The surface this nanobody covered on bacteriohemerythrin was mostly helix, bordered by the target's N-terminal loop, and it mixed hydrophobic side chains with charged ones. Nothing here was measured at the bench: every structure and every change in binding was a computed prediction.

The target sequence was: MTIEWNEKFSVSNTAIDAEHKSLFDALNSFYQGVQSGASNESLAALLTKLADYAATHFRSEEIFMKKIGFPELDRHKQEHQAFAEKIGGFLESYNSGKAPASFEVTHFIMDWIVNHIKREDMKYAKFSQGR

The starting nanobody was: QVQLQESGGGLVQAGGSLRLSCTTSGLTDDDYTLSWFRQAPGEEREFVGAIMVEFDFTDYADSVKGRFTISRDNAKNTFYLQMNSLKTEDTAVYYCAARRYYSSIFKRPKYYWGQGTQVTVSS

Folding the sequences together gives this model.
Amino acid sequence: MTIEWNEKFSVSNTAIDAEHKSLFDALNSFYQGVQSGASNESLAALLTKLADYAATHFRSEEIFMKKIGFPELDRHKQEHQAFAEKIGGFLESYNSGKAPASFEVTHFIMDWIVNHIKREDMKYAKFSQGR
Amino acid sequence: QVQLQESGGGLVQAGGSLRLSCTTSGLTDDDYTLSWFRQAPGEEREFVGAIMVEFDFTDYADSVKGRFTISRDNAKNTFYLQMNSLKTEDTAVYYCAARRYYSSIFKRPKYYWGQGTQVTVSS
């Protein structure tokens, strides 16, 4: 069971689209770890890798949004920071042995990534096309 | 104007099977997760399983994995919970719910709930 990138998620930017594909891959790896009953150490490692991909990707998006003068850049950055903080909380929970229910972690991350790309990232894509 | 209606609850012997239905209306796109929850008397509402409609991605609580299956019939705007190998601890009111994808981690998602259907598993 995987969540796959498809053309609905394209922001018409090859580099950013490739970064989104890498985020889906990292997400699927984390979910497969959860489904296989991986140790908290292994899950924390997979989630750290997802967080690293996200951080690199967020920097790419924020540079692009600044370059095109996207008016909602500051709000978009706050969304990125809030996601990073939530992932940090999940990591701390895995390391302390107090991990939340698996569906809460996976559903939050899946929802956020899918919604962020389809709705928030698409805003800067449309802005770029209209300039 | 999202509305959900469960049906198919009833009395069944342990080891038996039952299929619940959730008919939906007002879902105008695929940006929803449909979920099943259950609540036994005196207990908090418990996650059973979910389907992310856009991907046909399903997830289940550990207590029901391998016994329960979620499926959809897009032509009928209906989602199902197939419950096999039922146990007395599966006795509960079952709720269908729909949720839009999270738009911000600072806001709780809004669930739209059905009225619930009783499932009773006798020994």

Numbering ran sequentially along each chain, with no antibody scheme. Each design was built on the current lead, initially this nanobody.

The first design changed the binder's arginine 99 to tyrosine and tyrosine 102 to lysine, both in CDR3. Arg99 had formed a salt bridge with target Asp111, while Tyr102 had lain against target Phe108 and Asp111 and made a backbone hydrogen bond to Asn115. Affinity was estimated to be far below that of the current lead. No reliable bound structure emerged. Losing either the charge pair or the aromatic packing could have been responsible.

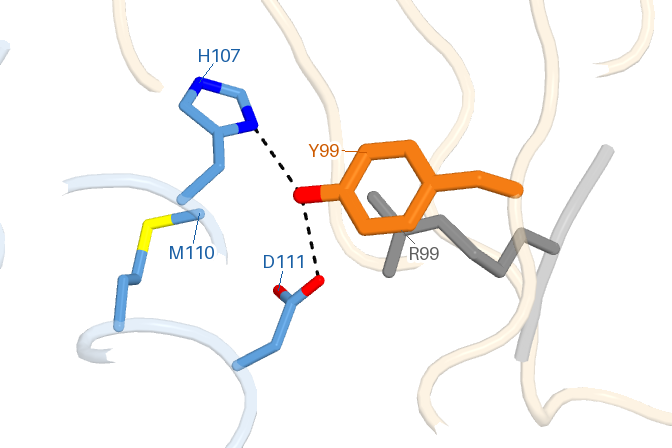
Binder arginine 99 to tyrosine is shown near target His107, Met110 and Asp111, with the old side chain gray, the new one orange and the target residues blue. Throughout, dashed lines are the polar contacts of just the one model drawn; the discussion ignores those that don't recur across predictions.

Next came tyrosine 101 to asparagine and serine 103 to asparagine. Tyr101 had rested on target Val114 and Asn115, and Ser103 had just grazed Asn115. With these edits applied, predicted binding went down sharply. The binder could not be placed with confidence. A small polar amide may have covered Val114 poorly, though neither edit was tried alone.

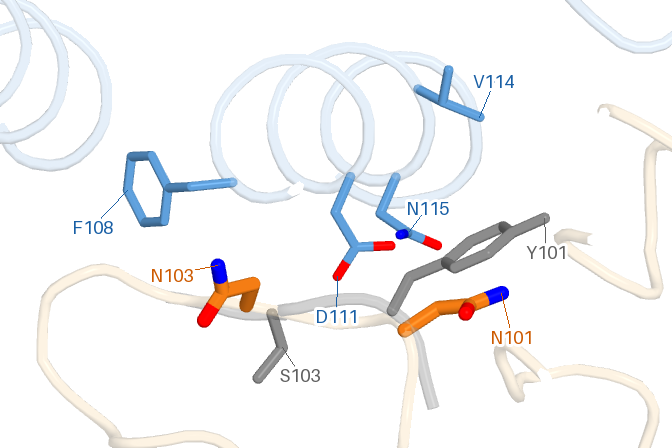
Tyrosine 101 to asparagine and serine 103 to asparagine appear beside target Val114 and Asn115.

Further along CDR3, a design changed isoleucine 105 to methionine. The isoleucine had touched target Ala82 and Trp112. The calculation suggested essentially unchanged binding, and the edit was not kept. Methionine additionally reached target Glu79, Phe83, Lys86 and Phe108, with a backbone hydrogen bond to Glu79. Perhaps the cost of ordering a flexible side chain offset those gains.

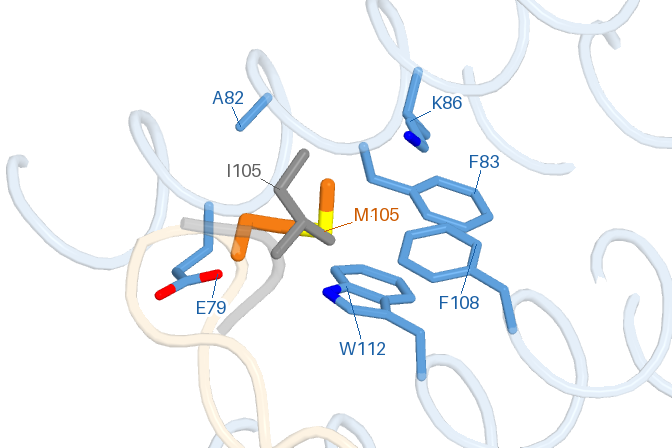
Isoleucine 105 to methionine is shown among target Glu79, Ala82, Phe83, Lys86, Phe108 and Trp112.

Another design paired tyrosine 102 to arginine with isoleucine 105 to phenylalanine, replacing the ring on target Phe108 and Asp111 and the branched chain on Ala82 and Trp112. With this pair, modelled affinity fell steeply. There was no trustworthy complex to inspect. Both designs that put a positive charge at 102 fared badly, hinting that the ring mattered, but each carried a second edit.

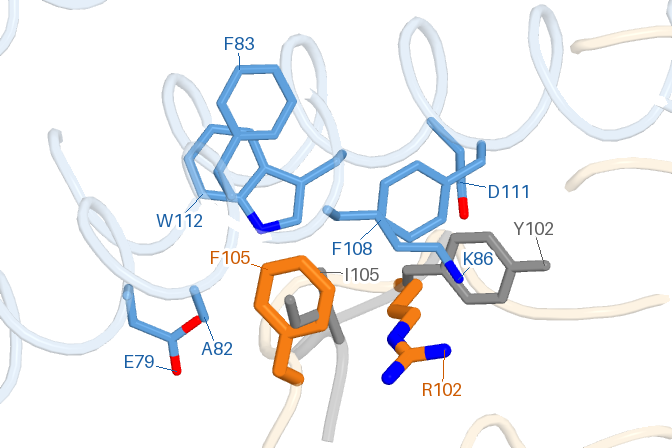
Tyrosine 102 to arginine and isoleucine 105 to phenylalanine appear with target Ala82, Phe108, Asp111 and Trp112.

In CDR2 came aspartate 59 to histidine. The aspartate had sat against target Tyr31 and His107, hydrogen bonding to both. The computed verdict was strongly detrimental. The binding geometry was left uncertain, but a bulkier, mostly neutral ring probably could not reproduce the carboxylate's hydrogen bonds.

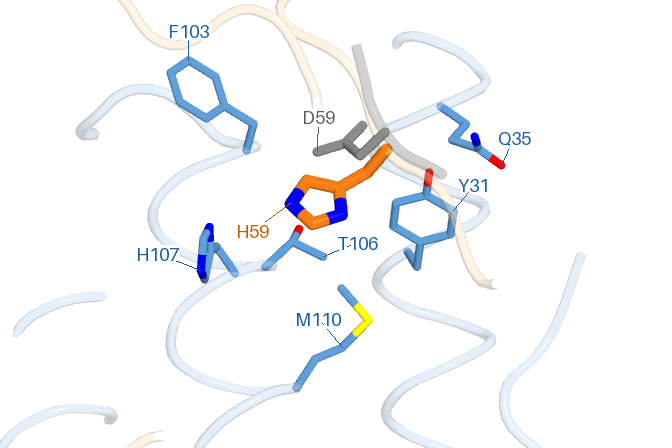
Aspartate 59 to histidine is shown near target Tyr31 and His107.

The same loop then received phenylalanine 55 to valine and phenylalanine 57 to alanine. Phe55 had contacted target Ile3, Phe9 and Val114, and Phe57 target Met1, Ile3, Tyr31 and Met110. In this variant the predicted interaction was roughly preserved, and the current lead stood. Val55 kept the same partners, while Ala57 only skimmed the surface. Binder Asp59 gained contact with target Met1, possibly some compensation, and binder Tyr101 lost its packing against Asn115.

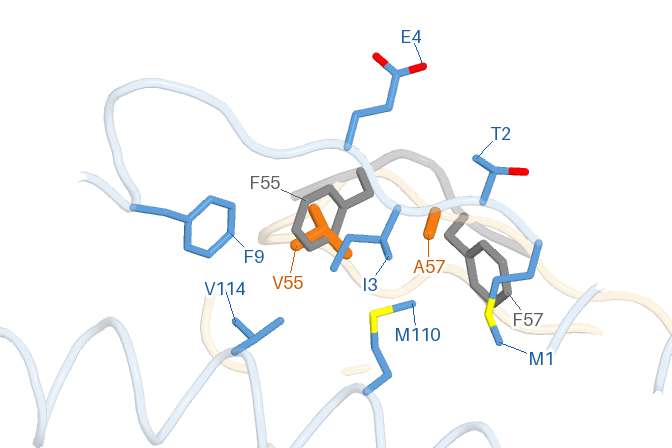
Phenylalanine 55 to valine and phenylalanine 57 to alanine appear with target Met1, Ile3, Phe9, Met110 and Val114.

Then came phenylalanine 57 to leucine alone, replacing the ring that met target Met1, Ile3, Tyr31 and Met110. Estimated affinity was lower than the current lead's. No dependable arrangement of the partners was found. Leucine's branched shape may have fitted poorly; size alone could not explain it, since alanine had been tolerated alongside Val55.

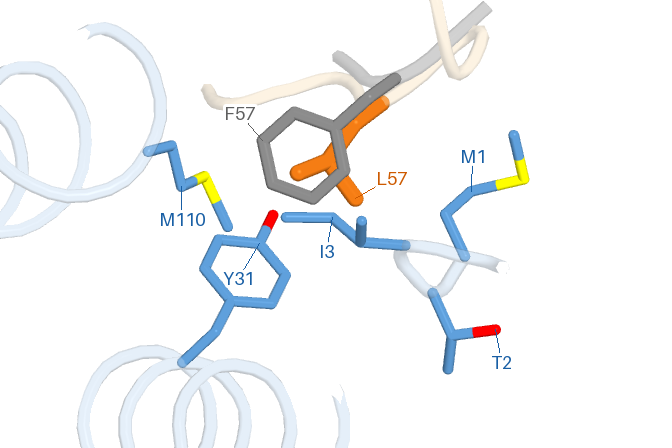
Phenylalanine 57 to leucine is shown beside target Met1, Ile3, Tyr31 and Met110.

The next design combined glutamate 54 to tryptophan with tyrosine 101 to proline. Glu54 had made a salt bridge with target Lys118, and Tyr101 had covered target Val114 and Asn115. When both were applied, predicted binding went up, and this became the current lead.

Trp54 spread across target Lys8, Phe9, Val114, Ile117 and Lys118 and made a backbone hydrogen bond to Lys8, while Pro101 sat on target Asp111 and Val114. Binder Asp30 now paired with Lys118, and binder Met52 and Phe55 reached target His107 and Phe24, respectively. The pair plausibly buried more hydrophobic surface while Lys118 kept an acidic partner.

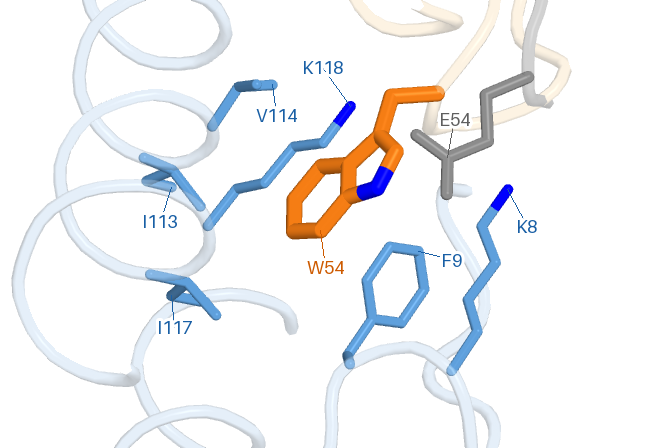
Glutamate 54 to tryptophan is shown with target Lys8, Phe9, Val114, Ile117 and Lys118.

On that background came phenylalanine 57 to tyrosine, at the ring touching target Met1, Ile3, Tyr31 and Met110. The prediction pointed to poorer binding. Tyrosine kept all those neighbours, but binder Asp59 no longer lay against Tyr31. The added hydroxyl may have disturbed that corner of the interface.

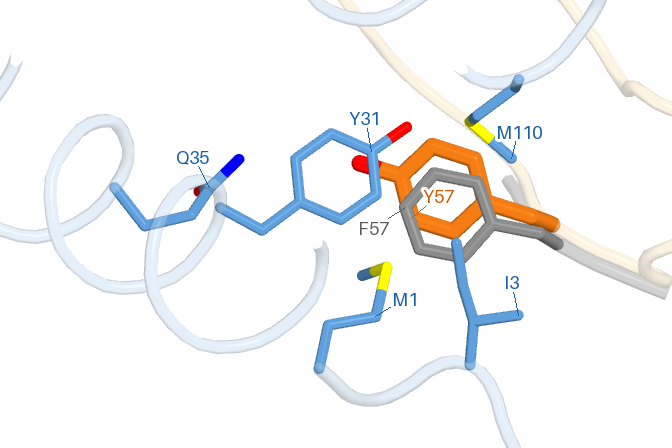
Phenylalanine 57 to tyrosine appears near target Met1, Ile3, Tyr31 and Met110.

Another design changed valine 53 to leucine and phenylalanine 55 to tryptophan. Val53 had only brushed target Lys8, whereas Phe55 had occupied a hydrophobic pocket of target Ile3, Phe9, Phe24, Met110, Ile113 and Val114. With these edits, computed affinity rose, and both were carried forward.

Leu53 still made only a glancing contact. Trp55 filled the same pocket and added a hydrogen bond to the backbone of Met110, a plausible source of the gain, since an indole has an NH to donate. Elsewhere, binder Asp59 picked up packing against target His107 and binder Ile105 against Lys86, while Trp54 lost Ile117.

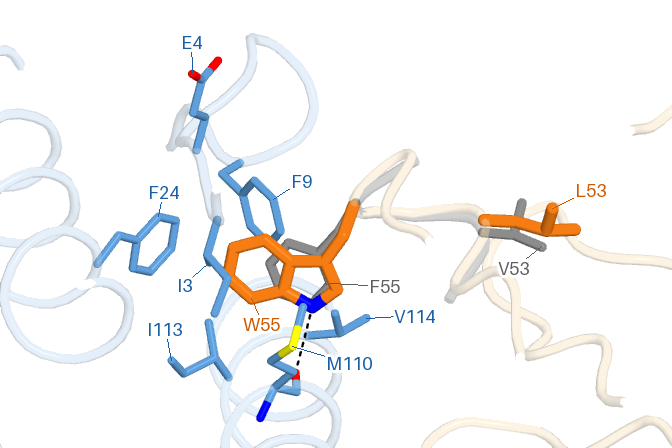
Phenylalanine 55 to tryptophan and valine 53 to leucine are shown with target Ile3, Phe9, Phe24 and Met110.

Next were threonine 33 to proline, in CDR1, and isoleucine 105 to leucine. Thr33 had scarcely reached target Asp111, and Ile105 had leaned on target Lys86. The modelled verdict was detrimental. Pro33 remained peripheral and Leu105 held no stable contact, although binder Ser104 gained a hydrogen bond to target Glu79 and binder Arg100 no longer sat near the like-charged target Arg119. Lost packing or a proline-constrained loop could have outweighed those benefits.

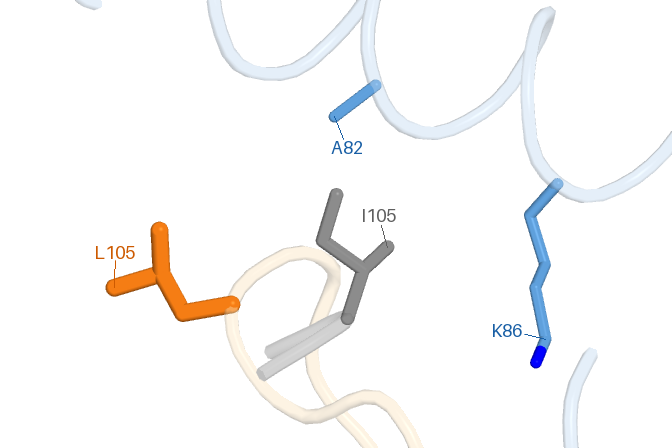
Isoleucine 105 to leucine appears beside target Ala82 and Lys86.

A single edit then returned tryptophan 55 to phenylalanine, removing the indole that filled the pocket and bonded to target Met110. In this variant the predicted interaction was weakened. Phenylalanine touched the same pocket residues but lacked the hydrogen bond. Because Leu53 stayed, this isolated the tryptophan's advantage, which likely came from that bond and perhaps a snugger fit.

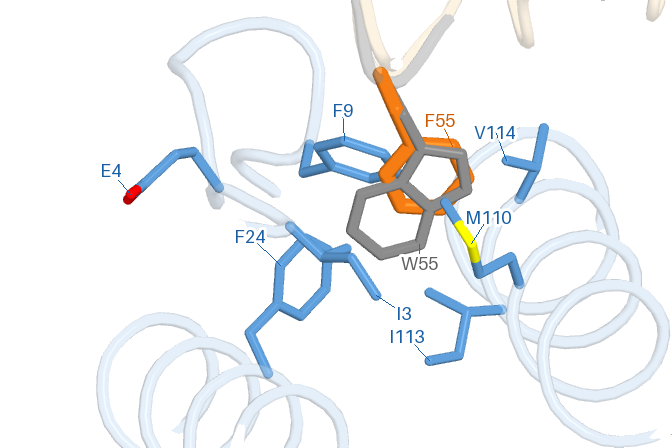
Tryptophan 55 to phenylalanine is shown among target Ile3, Phe9, Phe24, Met110, Ile113 and Val114.

The following design changed tryptophan 55 to glycine, at that same pocket around target Phe9, Phe24 and Met110. Its affinity was estimated to be far lower than the current lead's. Glycine made no lasting contact, and the binder shifted. Its Trp54 came off target Lys8 and Phe9, and its Asp31 lost a salt bridge to Lys118. New contacts, from binder Phe37 to target Phe103 and binder Asp59 to target Gln35, did not compensate. A side chain in this pocket seemed to anchor the loop.

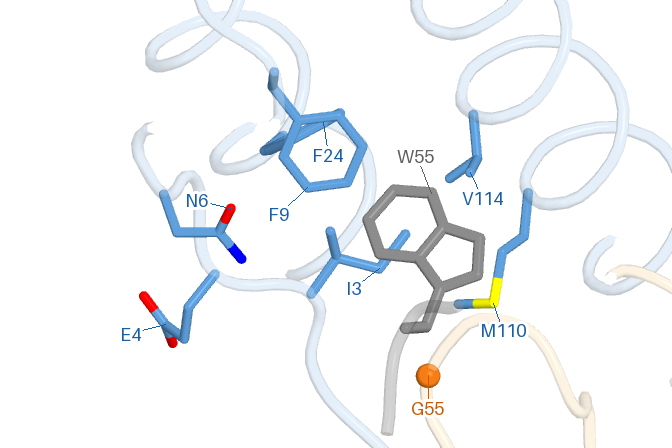
Tryptophan 55 to glycine appears with target Ile3, Phe9, Phe24, Met110 and Val114.

Then came tryptophan 54 to glutamate together with tryptophan 55 to phenylalanine. Trp54 had covered target Lys8, Phe9, Val114 and Lys118, with backbone hydrogen bonds to Asn6 and Lys8, and Trp55 had held the pocket. With both applied, expected binding went down a long way. Glu54 offered only a salt bridge to Lys118, which binder Asp31 lost, and Phe55 retained just Met110 and Val114. Binder Phe37 again met target Phe103. The drop exceeded that for Phe55 alone, suggesting that Trp54 contributed in its own right and helped seat its neighbour.

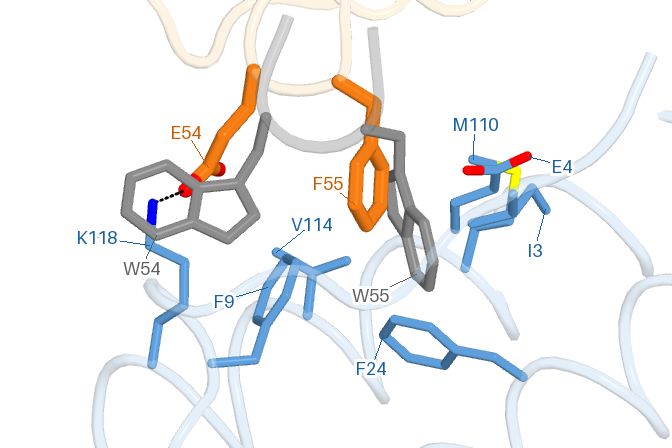
Tryptophan 54 to glutamate and tryptophan 55 to phenylalanine are shown near target Phe9, Met110, Val114 and Lys118.

Nearby, a design changed methionine 52 to phenylalanine. The methionine had lain against target His107 and Met110. The calculation suggested better binding, making this the current lead. Phe52 kept both partners, and binder Leu53 gained a backbone hydrogen bond to target Lys8. Binder Asp59 lost its packing against His107, and the close approach of binder Arg100 to target Arg119 disappeared. A rigid ring may have steadied the loop, though its own contacts did not explain the gain.

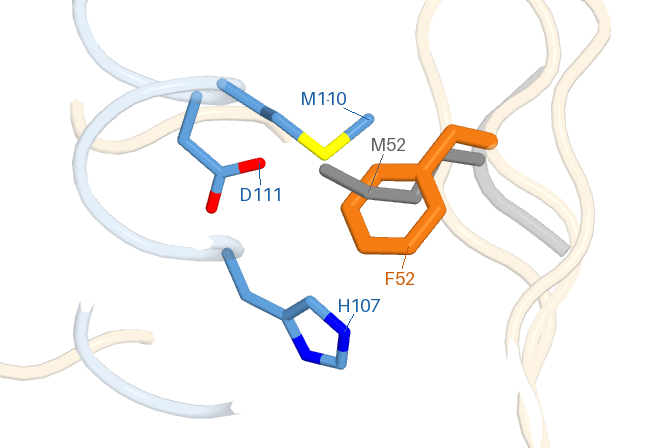
Methionine 52 to phenylalanine appears beside target His107, Met110 and Asp111.

That design was the best overall, with a confidently modelled interface and far better predicted binding than the start. It carried methionine 52 to phenylalanine, valine 53 to leucine, glutamate 54 to tryptophan, phenylalanine 55 to tryptophan and tyrosine 101 to proline.

Its sequence was: QVQLQESGGGLVQAGGSLRLSCTTSGLTDDDYTLSWFRQAPGEEREFVGAIFLWWDFTDYADSVKGRFTISRDNAKNTFYLQMNSLKTEDTAVYYCAARRPYSSIFKRPKYYWGQGTQVTVSS

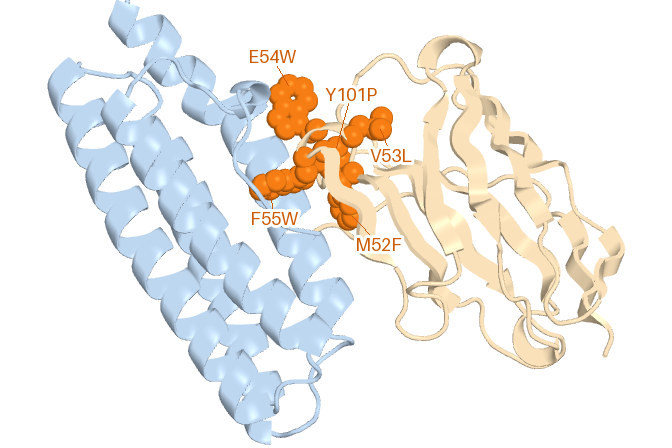
The whole final complex is shown with the target pale blue, the binder pale orange and the side chains that differ from the start as orange spheres.

So what did this target want from a binder? The predictions favored an aromatic CDR2: tryptophan at 55 to fill the hydrophobic pocket and bond to the backbone of target Met110, tryptophan at 54 across target Lys8, Phe9, Val114 and Lys118, and phenylalanine at 52 against target His107 and Met110. Around that core, the best design kept polar partners, with binder Asp59 bonded to target Tyr31 and His107, binder Arg99 paired with target Asp111, and binder Asp29 and Asp31 paired with target Lys118. The binder's Phe47, Phe57, Pro101, Tyr102 and Ile105 supplied further packing, although the edits to Pro101 and Leu53 were never assessed alone.

The predictions argued against emptying the pocket at 55, restoring glutamate at 54, or placing histidine at 59, or leucine or tyrosine at 57. Less certainly, because those edits came in pairs, they also disfavored giving up Arg99 or Tyr102, asparagines at 101 and 103, and proline at 33 with leucine at 105. And as methionine at 105 showed, touching more of the target did not by itself improve predicted binding.